Q: The target is a GNAT family acetyltransferase from Halobacteria: MTDSSTADATADSYTIREELPDPETFAALRDAADMPPRSPEGIEQGLPNSVYGVIVVHEPTGETVGMGRIVGDGGTVYQISDMVVHPDHQRQGLGTRIMTQLESYLESEAPPQAYVNLIADVDGFYESFGYEETQPASKGMYRRIE

The starting minibinder is: NPLYKDPLYSEEFFGMDFDDIIANPEALESFIEKMFARIDWVLEVYSGDPEAVATAEELLAQFAAAVEANDEDAMYDVQNKLRKLRASLKSQ

Co-folded model of the target and the binder:
Amino acid sequence: MTDSSTADATADSYTIREELPDPETFAALRDAADMPPRSPEGIEQGLPNSVYGVIVVHEPTGETVGMGRIVGDGGTVYQISDMVVHPDHQRQGLGTRIMTQLESYLESEAPPQAYVNLIADVDGFYESFGYEETQPASKGMYRRIE
Amino acid sequence: NPLYKDPLYSEEFFGMDFDDIIANPEALESFIEKMFARIDWVLEVYSGDPEAVATAEELLAQFAAAVEANDEDAMYDVQNKLRKLRASLKSQ
Repeated sequence: MTDSSTADATADSYTIREELPDPETFAALRDAADMPPRSPEGIEQGLPNSVYGVIVVHEPTGETVGMGRIVGDGGTVYQISDMVVHPDHQRQGLGTRIMTQLESYLESEAPPQAYVNLIADVDGFYESFGYEETQPASKGMYRRIE
Repeated sequence: NPLYKDPLYSEEFFGMDFDDIIANPEALESFIEKMFARIDWVLEVYSGDPEAVATAEELLAQFAAAVEANDEDAMYDVQNKLRKLRASLKSQ
């Protein structure tokens, strides 16, 4: 199955592919963007359990320079996660392209009343896709396994 | 390493595409606030590290000037310098 929106990319452009990165690439992208690390064991266990994912390939170099994924149970609860564009490849509109792909998947595949969440580090961006803060009704909570 | 206990240690802040930030006025406003907060945090937590303080003070001045001038390229440059500073502090 081909994604016609990404099949027209030239050697000097970026292609969106509907797949998860390999574990080393996943870790490298997060590290390049100073995101909190994930253990190699956790990455290898977790990536195959993703509901959906996309990568961005820089065609001239063949490097994967962006990603985003959806985790969850595939029907009732989804989380958009691991949104990243490599700092050296920003300013090309890739973040919106990634998010648009993830939203397209949810629009076509998520059943009615599914709950989709994410953790946003700035206001505004995800709100432009229709996301709202959980507060005042609820709050997001976290901890890290050490 | 105190960076991992930083309440502002984000999941994606430096991985967001900067053009998505500047294309959205609410995102840009939020980004500016969080940049100042992150620089201030370095000044507070690493106050005993003269090189970290000097670098963070320089970044603070540069970022404030970029905001005053609405100079988005300069804001982006300071974000990248802050990311590199944090990477350096993380390796300590």

Where do they meet?

A: A binder loop, Y9 to D17, runs past target D121, V85 and Q90. Binder helix 1 meets target R91 and T96, helix 2 lies against target D121 to G124, and helix 4 reaches target D34, P87 and R91. All structures, and all gains or losses in binding, are computed rather than measured. Each variant mutates the parent, the best binder so far.

Q: What happens with E11N in the loop and E26M in helix 2?

A: The variant scores level with the parent, which stays. N11 gives up salt bridges to target R30, R38 and R144, while M26 removes a negative charge near target D123 and E127. The effects may cancel, or both may be small.

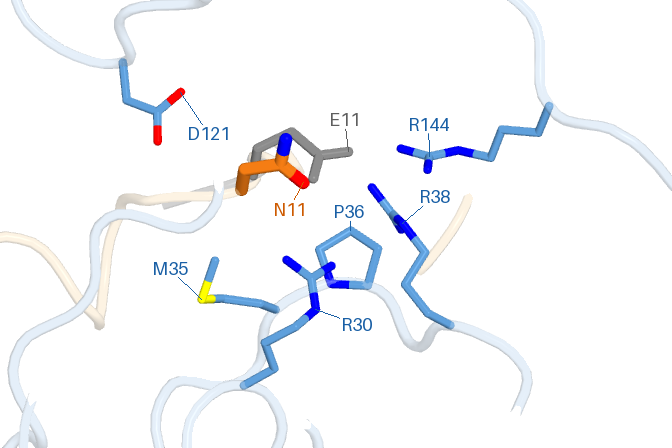
E11N near target R30, R38 and R144, with the old side chain gray, the new one orange and target residues blue. Here and below, any dashes link polar atoms that lie close in one sampled model; the text follows the consensus of the predictions, so the two can differ.

Q: And D73E with R83Y, both in helix 4?

A: This scores below the parent. The longer E73 loses the salt bridge to target R91, while Y83 keeps target A33 and P87 and adds D34. Binder E11 and E12 also lose backbone hydrogen bonds to target D121.

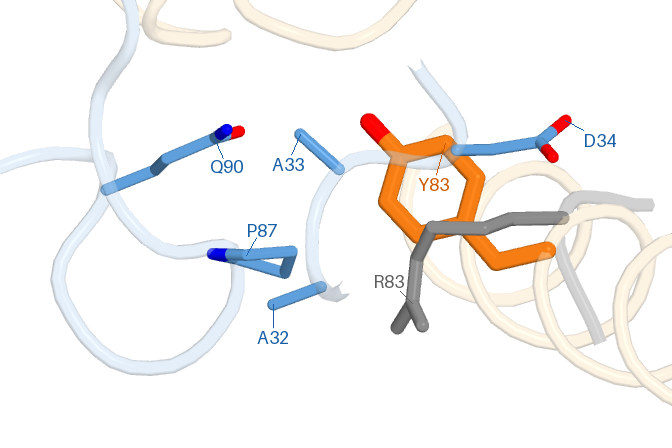
R83Y beside target A33, D34 and P87.

Q: What about F18Y and D20S in helix 1, with K90L in helix 4?

A: The predicted effect is strongly negative, and the binder cannot be placed reliably. In the parent, F18 rests against target R91, D20 hydrogen-bonds to target T96, and K90 pairs with target D34. Any of these could matter.

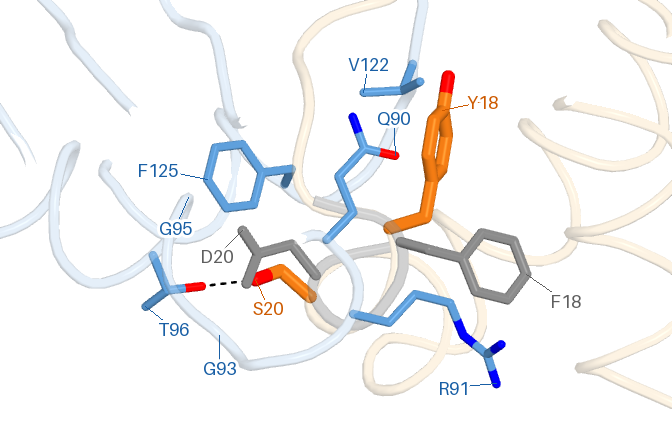
F18Y and D20S near target R91, T96 and F125.

Q: Suppose F18D is paired with N24L, just after helix 1?

A: It ranks far worse, with no dependable binding arrangement. The mutations remove the ring that lay against target R91 and the amide that hydrogen-bonded to the backbone of target G124.

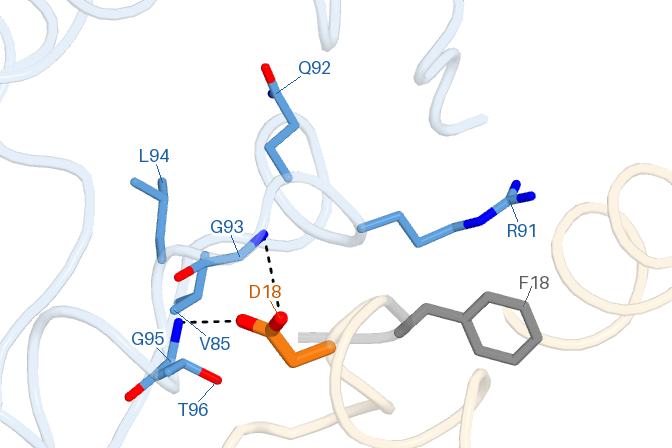
F18D near target V85 and R91 to T96.

Q: How do the loop mutations E11K and F14V fare with S30G in helix 2?

A: They score far below the parent. K11 reverses a charge that paired with target arginines, and V14 contacts target M83 and Y126 instead of A33 and D34. G30 has no side chain to hydrogen-bond with target D123.

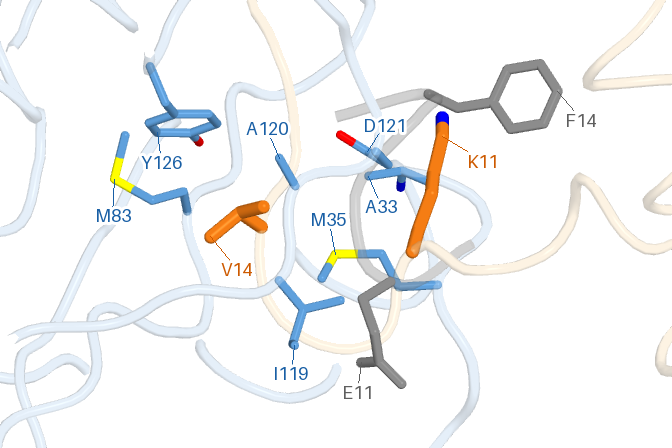
E11K and F14V near target A33, M35, M83 and Y126.

Q: What of G15L in the loop and R83E in helix 4?

A: The variant ranks much worse, and its placement is uncertain. G15 bonded backbone to backbone with target V85, where leucine may not fit. E83 would also bring negative charge near target D34.

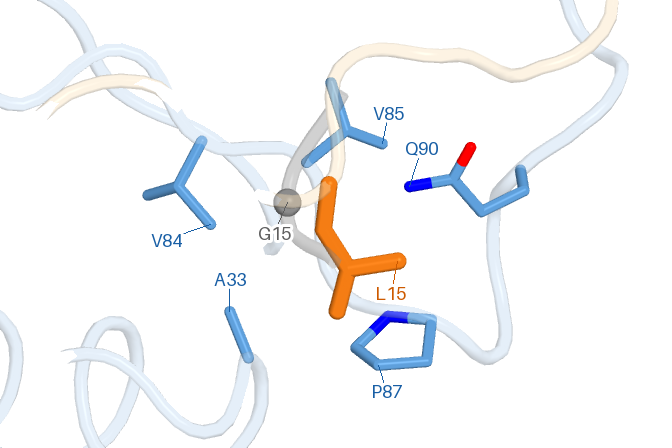
G15L near target V84, V85 and Q90.

Q: And Y4L near the N-terminus, with A87K in helix 4?

A: The predicted effect is positive, so this becomes the parent. L4 lets go of target P37. K87, unlike alanine, reaches the target, forming a salt bridge and hydrogen bond with D31 and touching D34. Lysine suits that acidic patch, though neither mutation is tested alone.

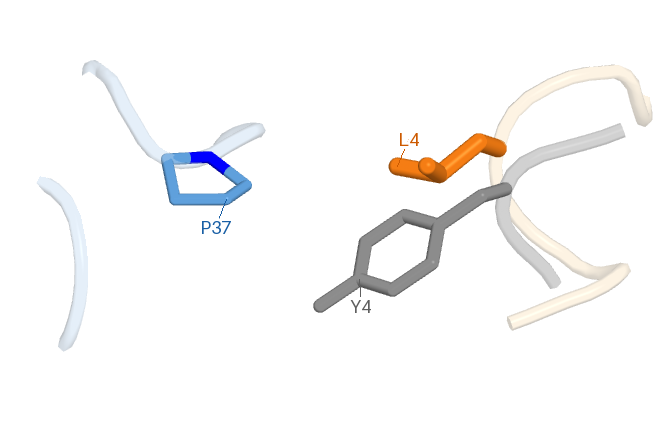
Y4L beside target P37.

Q: What do K87E and K90T do at that end of helix 4?

A: The ranking hardly moves, and the parent is kept. The salt bridges to target D31 and D34 vanish, while binder D17 and D20 gain contacts around target G93. These lysines therefore look dispensable, or their loss is compensated.

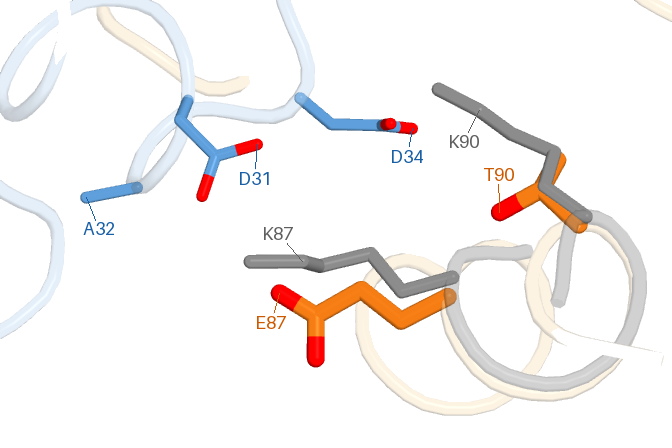
K87E and K90T near target D31 and D34.

Q: How about F18L and D20S in helix 1, with R83T in helix 4?

A: This scores far below the parent. L18 touches target F125 instead of R91, S20 loses the hydrogen bonds to target T96, and T83 no longer reaches target P87. Serine may be too short to replace the aspartate.

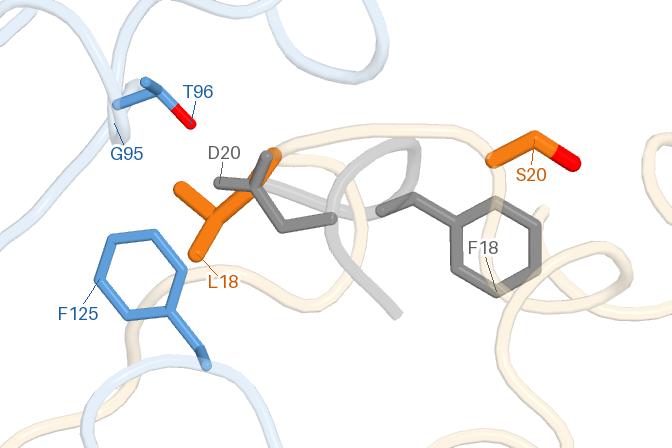
F18L and D20S near target G95, T96 and F125, with the old binder laid onto the new pose.

Q: And D73N, N80D and R86I, all in helix 4?

A: Together they rank far worse. N73 trades a salt bridge to target R91 for a hydrogen bond, I86 cannot pair with target D34, and D80 loses a faint contact with target P87. Lost charge pairing is a plausible cause.

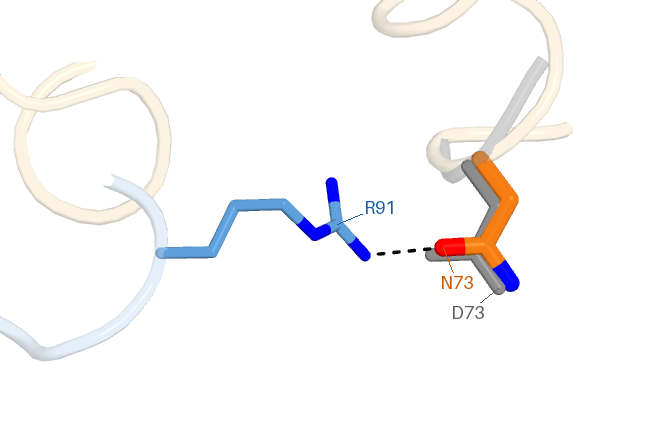
D73N beside target R91.

Q: What comes of L8F, E11L and E12N in the loop?

A: The variant scores above the parent and replaces it. L11 exchanges the arginine salt bridges for nonpolar contact with target I119. N12 leaves target Y126, touches M35 and hydrogen-bonds to the M83 backbone. Both keep backbone bonds to target D121, and position 8 stays off the interface. Less negative charge near that aspartate may help, but the credit cannot be divided.

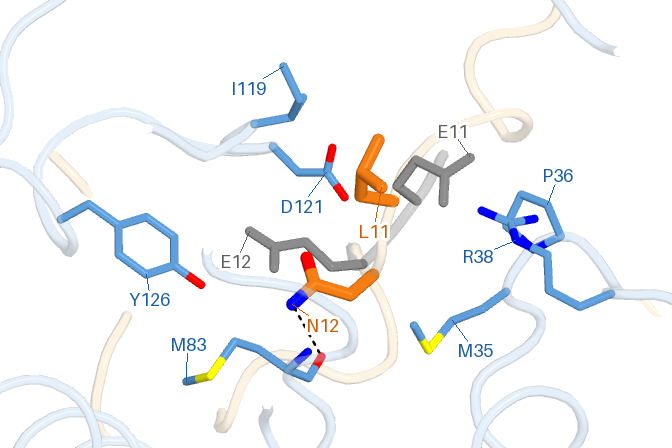
E11L and E12N near target M35, M83, I119 and D121.

Q: What about S30T in helix 2 with R83H in helix 4?

A: The predicted effect is strongly negative. Yet T30 adds a hydrogen bond to target D123, and H83 adds one to the backbone of target A32. Binder F13 loses contact with target D121 and V122, but the contacts do not clearly explain so large a drop.

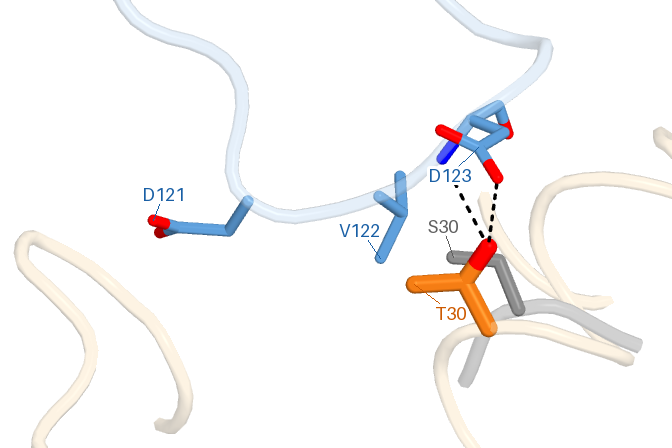
S30T beside target D121, V122 and D123.

Q: And A27D with K34N, both in helix 2?

A: They rank much worse. D27 only grazes target G124 and brings an acid near target D123, while the shorter N34 withdraws from target D121 and V122. Binder N24 also loses target G124. This acidic stretch probably disfavors added negative charge.

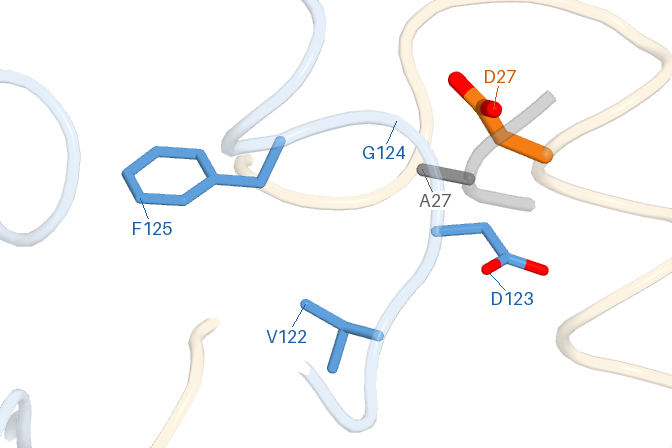
A27D near target D123 and G124.

Q: How do D19N and N24I, in and after helix 1, fare with D73W in helix 4?

A: The variant scores far below the parent. N19 and W73 still touch target R91, but neither can form the aspartates' salt bridges. I24 lies against target G124 and F125 without the former hydrogen bond. Contact alone seems a poor substitute for polar pairing.

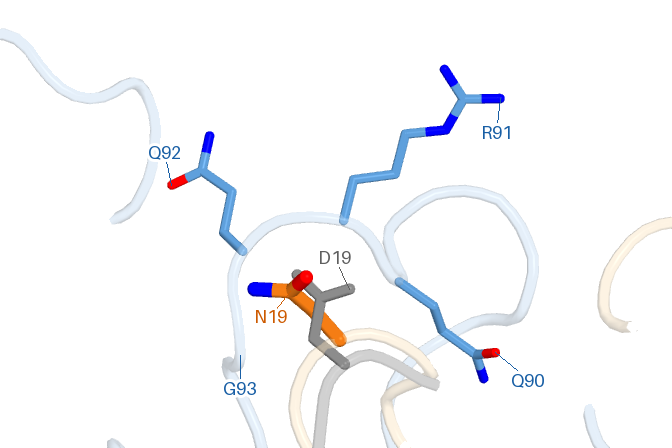
D19N beside target R91.

Q: What follows from D17Q in the loop, I22D in helix 1 and S30H in helix 2?

A: It ranks far worse, and no trustworthy complex emerges. D17 hydrogen-bonded to the backbone of target R91, L94 and G95, which a longer, neutral glutamine may not manage. I22 only brushed target R91, while histidine may crowd the spot where S30 met target D123.

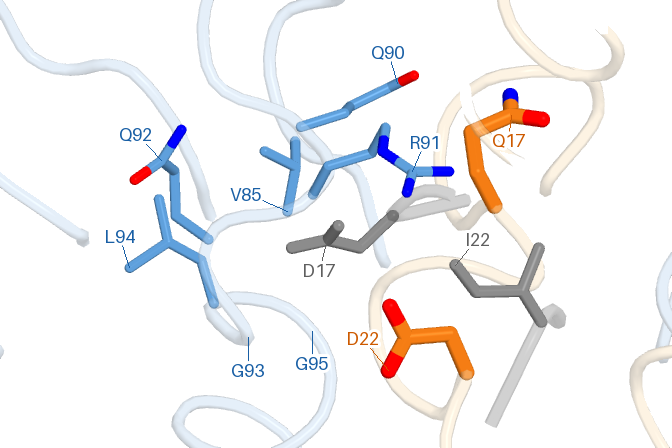
D17Q and I22D near target V85 and Q90 to G95.

Q: And G15A in the loop with K87A in helix 4?

A: The predicted effect is heavily negative. A15 keeps the backbone bond to target V85 and adds contact with target M35 and V84, but binder N12 loses target M35 and M83. A87 gives up target D31 and D34. Since K87 was replaced without cost in another variant, the added methyl at 15 is the likelier cause.

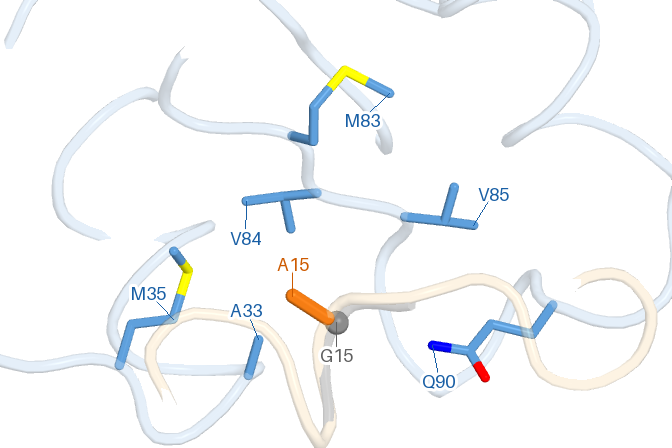
G15A among target M35, V84 and V85.

Q: What about M16A and D17K in the loop, with E26Y in helix 2?

A: This scores far below the parent, and the binder shifts position. A16 loses most of methionine's nonpolar contact with target V122 and F125. K17 loses the hydrogen bonds to the target backbone, whose NH groups would suit an acid better. Y26 still touches target D123.

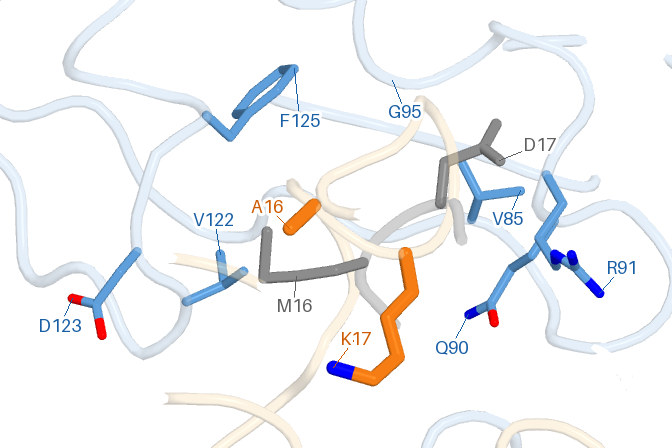
M16A and D17K near target Q90, V122 and F125.

Q: And L11E in the loop with Q79M in helix 4?

A: The variant ranks better and becomes the parent. Like leucine, E11 touches target I119 and keeps the backbone bond to target D121, without regaining its original salt bridges. M79, like glutamine, only skims target Q90. The contacts leave this gain unexplained.

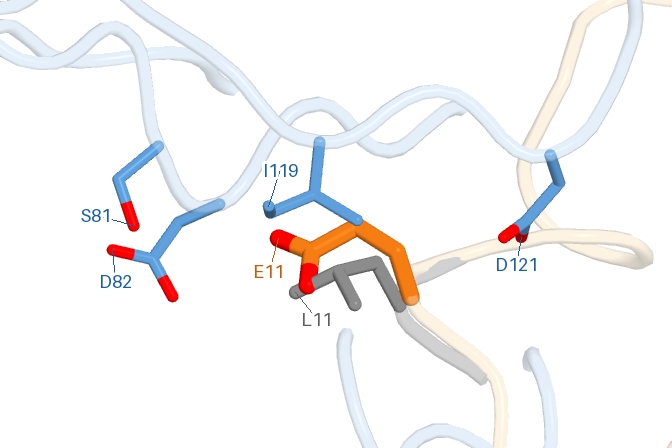
L11E near target I119 and D121.

Q: Which design is best overall?

A: That one, which ranks far better than the start and has a confidently predicted interface. It carries Y4L, L8F, E12N, Q79M and A87K, with position 11 back to glutamate: NPLLKDPFYSENFFGMDFDDIIANPEALESFIEKMFARIDWVLEVYSGDPEAVATAEELLAQFAAAVEANDEDAMYDVMNKLRKLRKSLKSQ

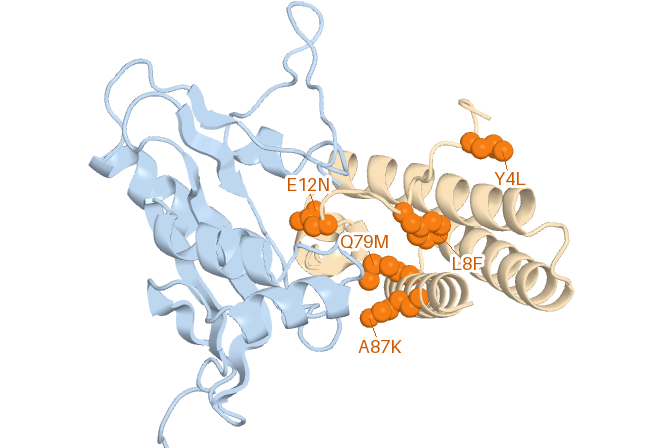
The final complex, with the target pale blue, the binder pale orange and side chains that differ from the start as orange spheres.

Q: What does this target want from a binder?

A: Mutations always come in groups here, so single-position preferences are inferences. The predictions favor a loop whose backbone, from positions 11 to 16, hydrogen-bonds to target D121, V85 and Q90. Within it, they favor asparagine at 12, aromatic rings at 13 and 14, glycine at 15 and a long nonpolar side chain at 16, against target V122 and F125. Position 11 accepts glutamate or leucine.

They also favor aspartates at 17 and 20 for the target backbone from R91 to T96, and F18, D19 and D73 around target R91. Along target D121 to G124, they prefer N24, small A27 and S30, and long K34. Binder R83 and R86 suit the region of target P87 and D34, while the lysines at 87 and 90 appear more negotiable.

The changes to avoid are added bulk at 15 or 30, replacement of F18, loss of the aspartates at 17, 19, 20 and 73, and a new acid facing target D123.